# Substitutions in a minibinder against HPr

The starting design is a 78-residue minibinder that lays its second and third helices against the bacterial phosphocarrier protein HPr. All structures and binding outcomes here come from computation, not experiment.

Target sequence: MTRKPHAQQPANGHAVVKDLTIVNRFGIHARPAALFVRTASQFACDIEVEKNGSTVSAKSIMGLLTLEGSQGSVIRIRARGADAKEAVAALQELIEKKFYED

Starting binder: MSAEEIRRLFRELAERAEEFLEEKGEELTPEDRFKLEKILKESRRVVFEIISDEELDIYLDVYEEPYRFFERVRRALQ

Structure prediction before any mutation:
């Protein structure tokens, strides 16, 4: 018997996870990336963004630019910390408002 | 600082990044080359954007981290 009765809880047991579609015409270029980082940086929690197996910090402009988040892309946001729900909600709103680019 | 000054910063960064890629691009790791090519593309884009006075600090934020990345790579290759 090699398995314990109680698996240790994941280190990120308070993660909030959400998949969001990039809807603005030009995707995550310089200006949207800066807005994303500013929004994410308002929160203390750890926030990661994943696309196609690549994971970057939501608080890194270079990370977001390398993610290639074009229109129609689905990104996954993972936030961990006491303000994770608020962080994800704020980032979701920013994306839904198309980074204010209409 | 003004929108014209912001565009000048990005124009200079684009020109320096392009020259560096031409001269030293093959000495970069694939990851660093990809990042520098992104910096070049995005900097060129910003040069032609309409920048409102209310967004000047946003553009400074998007300039600072790419600029520091470029300087770090440049110094590593002398």
């Amino acid at each position: 018997m090699t398995r314990k009765p109680h698996a240790q809880q994941p280190a990120n047991g308070h993660a909030v996870v959400k998949d969001l579609t990039i809807v603005n015409r030009f995707g995550i270029h310089a200006r949207p990336a800066a807005l994303f980082v500013r929004t994410a940086s308002q929160f203390a929690c750890d926030i990661e963004v994943e696309k196609n197996g690549s994971t970057v910090s939501a608080k890194s402009i270079m990370g977001l630019l390398t993610l290639e988040g074009s229109q129609g892309s689905v990104i996954r946001i993972r936030a961990r910390g006491a303000d994770a729900k608020e962080a994800v909600a704020a980032l979701q709103e920013l994306i839904e408002k198309k980074f204010y680019e209409d | 600082m003004s929108a014209e000054e912001i565009r000048r910063l990005f124009r200079e960064l684009a020109e320096r990044a392009e020259e560096f890629l031409e001269e030293k691009g093959e000495e970069l790791t694939p990851e660093d080359r990809f990042k520098l090519e992104k910096i070049l593309k995005e900097s060129r884009r910003v040069v032609f954007e309409i920048i409102s006075d209310e967004e000047l600090d946003i553009y400074l934020d998007v300039y600072e981290e790419p600029y520091r990345f470029f300087e770090r790579v440049r110094r590593a290759l002398q």

On the binder's second helix, Glu42 and Arg45 meet the target around His29. On the third, Glu55 pairs with target Arg31, Asp57 and Asp61 pair with target Arg38, and Glu65 hydrogen-bonds to target Ser60 and the backbone of Ile61 and Met62. Binder Lys35, Ile39 and Pro66 surround that methionine.

Each variant is built on, and compared with, the best design so far: the parent.

## Phenylalanine in place of Lys35, glutamate in place of Asp57

What happens when both binder helices change at once? The variant is a far poorer predicted binder. Phe35 keeps the contact with target Met62 and adds Thr66, but Glu57 only grazes target Arg38, losing the aspartate's salt bridge and backbone hydrogen bond. Binder Lys38 also loses its bridge to target Glu68. Neither substitution can be blamed alone.

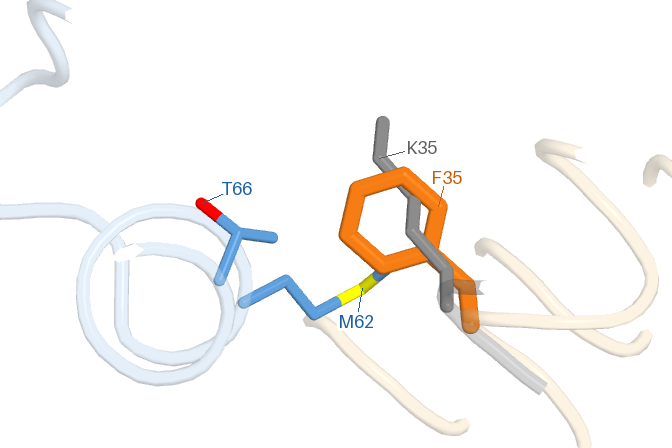
Phenylalanine (orange) in place of binder Lys35 (gray), with target Met62 and Thr66 (blue). Each close-up shows one of several predicted models, with close polar atoms joined by dashes; the text follows the consensus of the predictions, so the two can differ.

## Glutamate in place of Phe34, threonine in place of Ile58

Can these two hydrophobic binder positions turn polar? By the score, the result is greatly inferior. Phe34 rested on target Thr66, whereas Glu34 sits near the like charge of target Glu68. Thr58 hydrogen-bonds to target Arg38 but gives up packing against it and Leu35. Repulsion and lost packing may both contribute.

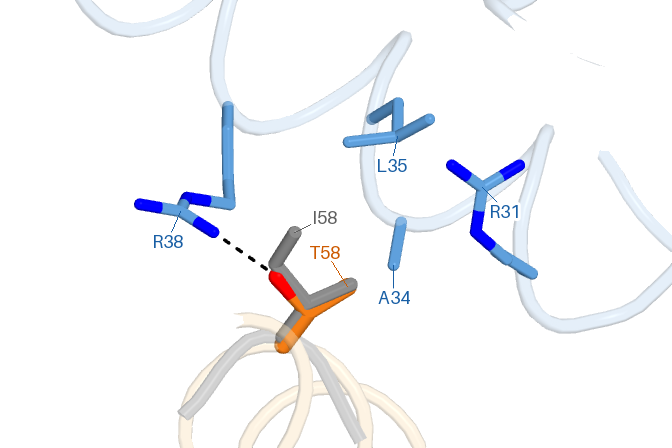
Threonine in place of binder Ile58, with target Leu35 and Arg38.

## Aspartate in place of Glu65

Does length matter if binder position 65 keeps its charge? Aspartate makes a much poorer predicted binder, with no reliable placement on HPr. One carbon shorter, it probably cannot reach the target backbone at Ile61 and Met62 as glutamate does.

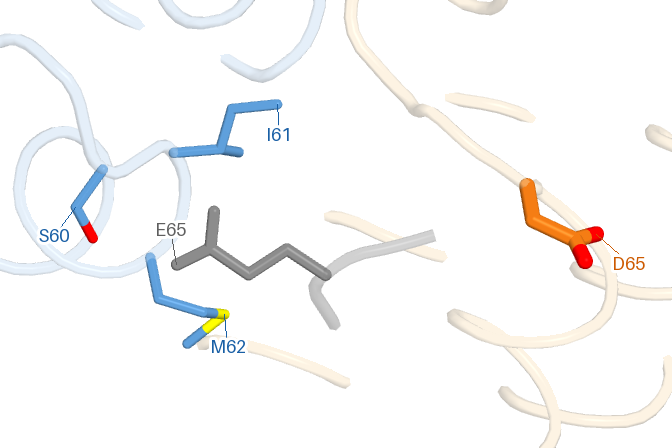
Aspartate in place of binder Glu65, overlaid on the parent's pose, with target Ser60, Ile61 and Met62.

## Glutamine in place of Ile39

How does an amide fare at position 39 of the binder's second helix? It is far inferior by the score, and the binding arrangement becomes uncertain. Isoleucine lies against target Met62, whose greasy side chain presumably prefers a nonpolar neighbour.

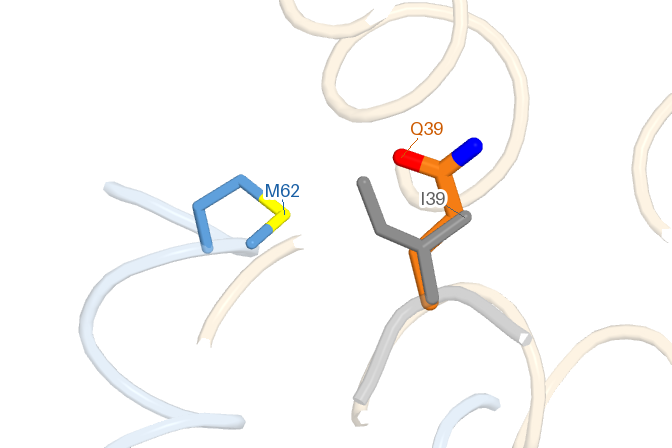
Glutamine in place of binder Ile39, overlaid on the parent's pose, with target Met62.

## Leucine in place of Glu65

Would a hydrophobic side chain suit binder position 65? This is a far poorer predicted binder, and no dependable complex emerges. Although target Ile61 and Met62 have nonpolar side chains, glutamate hydrogen-bonds to their backbone. Leucine's side chain cannot, which likely explains the loss.

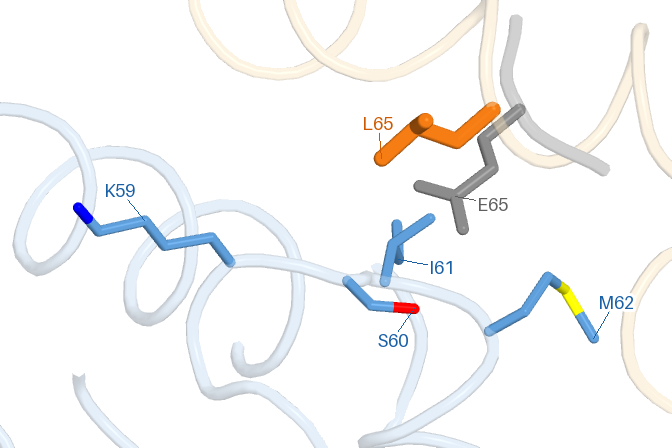
Leucine in place of binder Glu65, with target Ser60, Ile61 and Met62.

## Arginine in place of Glu49

What about reversing a charge in a binder loop? The score falls steeply, and the variant cannot be placed with confidence. Glu49 only brushes target His29, so the contacts do not explain this result.

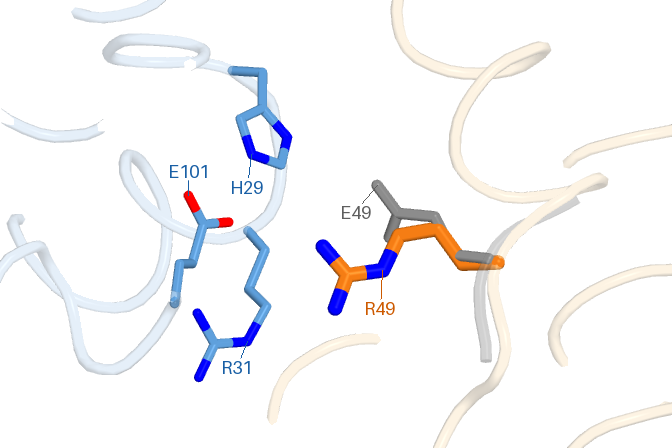
Arginine in place of binder Glu49, overlaid on the parent's pose, with target His29, Arg31 and Glu101.

## Asparagine in place of Arg45, leucine in place of Glu65

Does the binder's Leu65 behave differently alongside Asn45? The pair is far inferior to the parent by the score. The pose is uncertain, and the side chains that hydrogen-bonded to target His29, Ser60, Ile61 and Met62 are gone. Since leucine alone already costs so much, the asparagine's share is unknown.

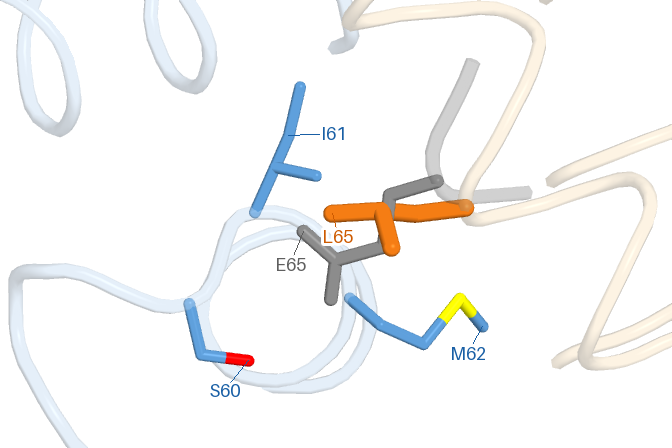
Leucine in place of binder Glu65 in the double variant, with target Ser60, Ile61 and Met62.

## Tyrosine in place of Arg45

Could an aromatic ring serve at binder position 45? Tyrosine gives a much poorer predicted binder, without a convincing pose. Arginine lies against Phe26 and His29 in a target loop and hydrogen-bonds to the histidine, a fit that a rigid ring may be unable to copy.

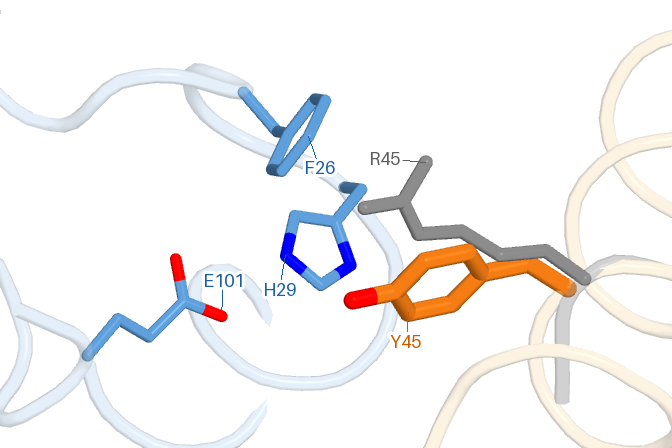
Tyrosine in place of binder Arg45, overlaid on the parent's pose, with target Phe26 and His29.

## Leucine in place of Ile39

And if binder Ile39 becomes its isomer? The score is about level, and the parent stays. Leucine still touches target Met62, which gains binder Phe69 as a partner and loses binder Lys35, among other shifts. Set beside glutamine, this suggests that nonpolar character matters more here than exact shape.

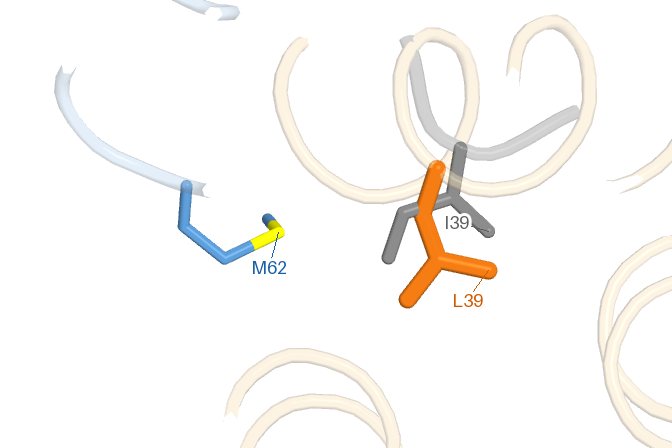
Leucine in place of binder Ile39, with target Met62.

## Phenylalanine in place of Ile58

What does a larger hydrophobe do at binder position 58? It yields a poorer predicted binder. The ring keeps isoleucine's contacts with target Leu35 and Arg38 and adds Arg31, but binder Arg45 loses its hydrogen bond to target His29. The bulk may shift the fit elsewhere.

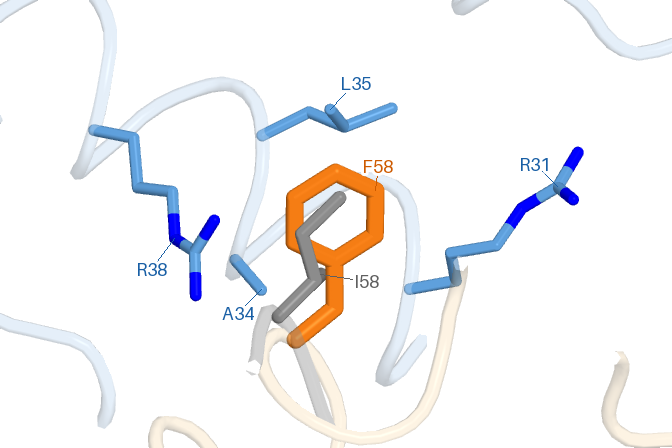
Phenylalanine in place of binder Ile58, with target Arg31, Leu35 and Arg38.

## Leucine in place of Val62

How about one more carbon at binder position 62? The variant is inferior by the score. Both side chains touch target Ala30, Ala34 and Ile61, so the contacts offer no explanation, though crowding is possible.

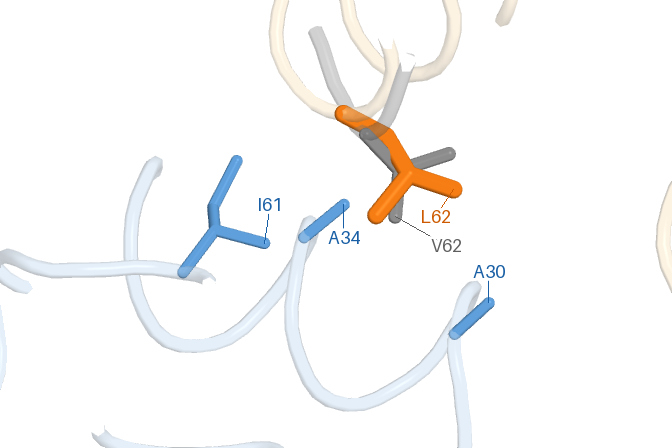
Leucine in place of binder Val62, with target Ala30, Ala34 and Ile61.

## Serine in place of Glu55, arginine in place of Glu65

What if the binder's third helix gives up two acids? A far poorer predicted binder results, with no trustworthy pose. Serine cannot form the salt bridge to target Arg31, and arginine's side chain cannot accept hydrogen bonds from the target backbone. Either loss could matter.

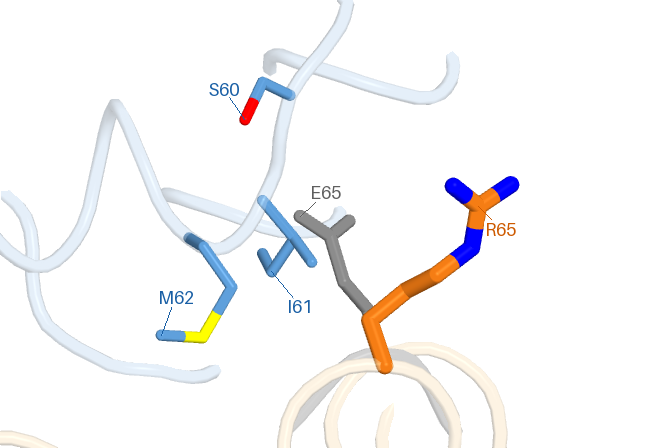
Arginine in place of binder Glu65, with target Ser60, Ile61 and Met62.

## Isoleucine in place of Lys38

What if the binder's second helix trades a charge for a hydrophobe? The variant is a better predicted binder and becomes the parent. Lysine formed a salt bridge with target Glu68. Isoleucine still touches that residue and also packs against target Leu65. Nonpolar contact seems worth more here than the ion pair, perhaps because water competes for the charges.

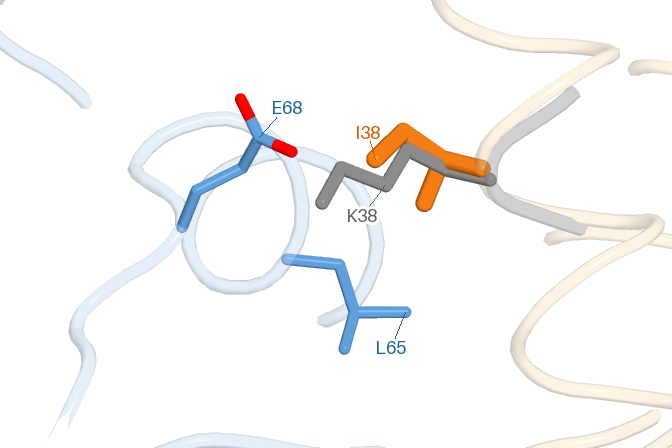
Isoleucine in place of binder Lys38, with target Leu65 and Glu68.

## Lysine in place of Val46

With Ile38 carried forward, does a long, charged side chain suit binder position 46? By the score it is far inferior. Valine scarcely reaches target Ala30, while lysine gains a hydrogen bond to target His29. That gain does not explain the drop, though positive charge near target Arg31 might.

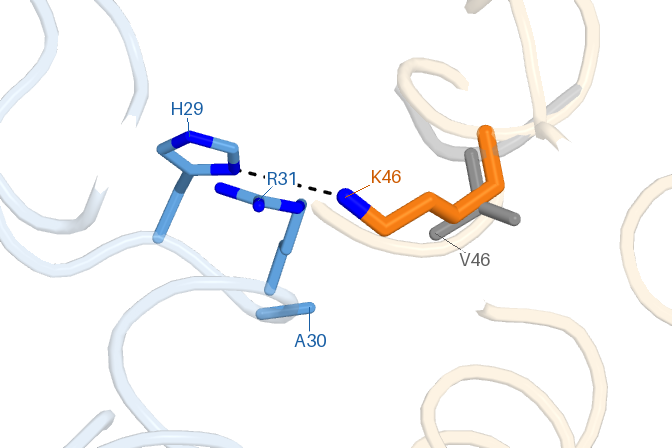
Lysine in place of binder Val46, with target His29, Ala30 and Arg31.

## Valine in place of Ile39, phenylalanine in place of Pro66

What comes of shrinking one binder side chain and enlarging another? The pair is superior by the score, and both join Ile38 in the new parent. Val39 largely withdraws from target Met62, while Phe66 covers both that residue, as proline did, and target Leu65. Binder Phe69 also meets the methionine. This packing may outweigh the losses, which include binder Asp57's bridge to target Arg38 and binder Glu65's hydrogen bond to target Ser60. Neither substitution is tested alone.

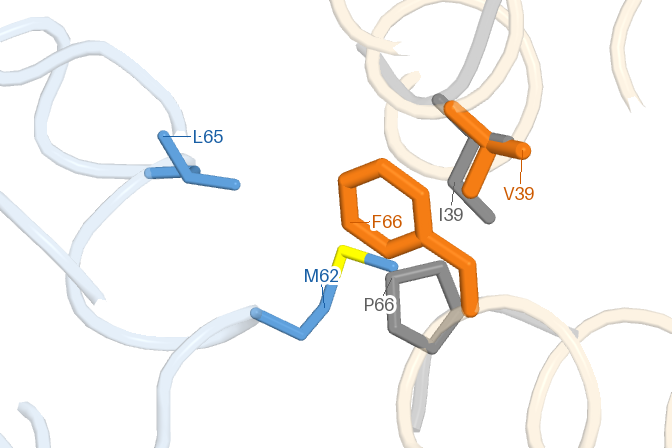
Phenylalanine in place of binder Pro66 and valine in place of Ile39, with target Met62 and Leu65.

## Tyrosine in place of Glu65

In this parent, can binder position 65 take a ring? Tyrosine makes a poorer predicted binder, so glutamate stays. The ring rests against target Ile61 and Met62 but loses the hydrogen bonds to their backbone, which packing apparently cannot replace.

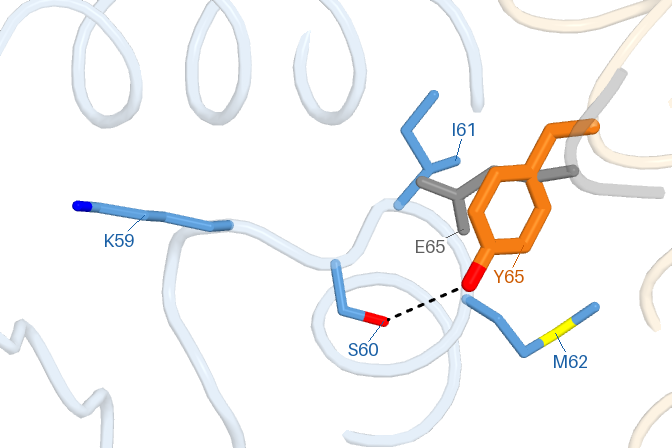
Tyrosine in place of binder Glu65, with target Ser60, Ile61 and Met62.

## What HPr asks of a binder

The best design carries isoleucine in place of Lys38, valine in place of Ile39 and phenylalanine in place of Pro66. It is a far better predicted binder than the start, with a confidently modelled interface.

Final binder: MSAEEIRRLFRELAERAEEFLEEKGEELTPEDRFKLEIVLKESRRVVFEIISDEELDIYLDVYEEFYRFFERVRRALQ

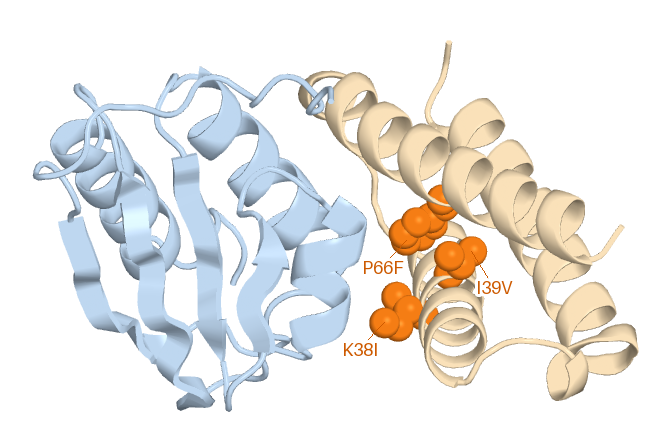
The final complex, with the target pale blue, the binder pale orange and the substituted side chains as orange spheres.

The predictions favor nonpolar cover for target Met62, Leu65 and Thr66, supplied by binder Phe34, Ile38, Phe66 and Phe69, with an aliphatic residue at binder position 39. At binder positions 58 and 62, they prefer isoleucine and valine to the larger side chains tried.

They also favor specific polar partners, most clearly binder Glu65 at the backbone of target Ile61 and Met62: every replacement tried scores lower. The best design likewise keeps Glu42 at the backbone of target Ala30, Arg45 against target His29, and Glu55 and Asp61 opposite target Arg31 and Arg38.

In the binder, the predictions argue against glutamine at 39, tyrosine at 45 and positive charge at 46 or 49. Less certainly, since these come only in paired substitutions, they discourage an acid at 34 and a longer acid at 57.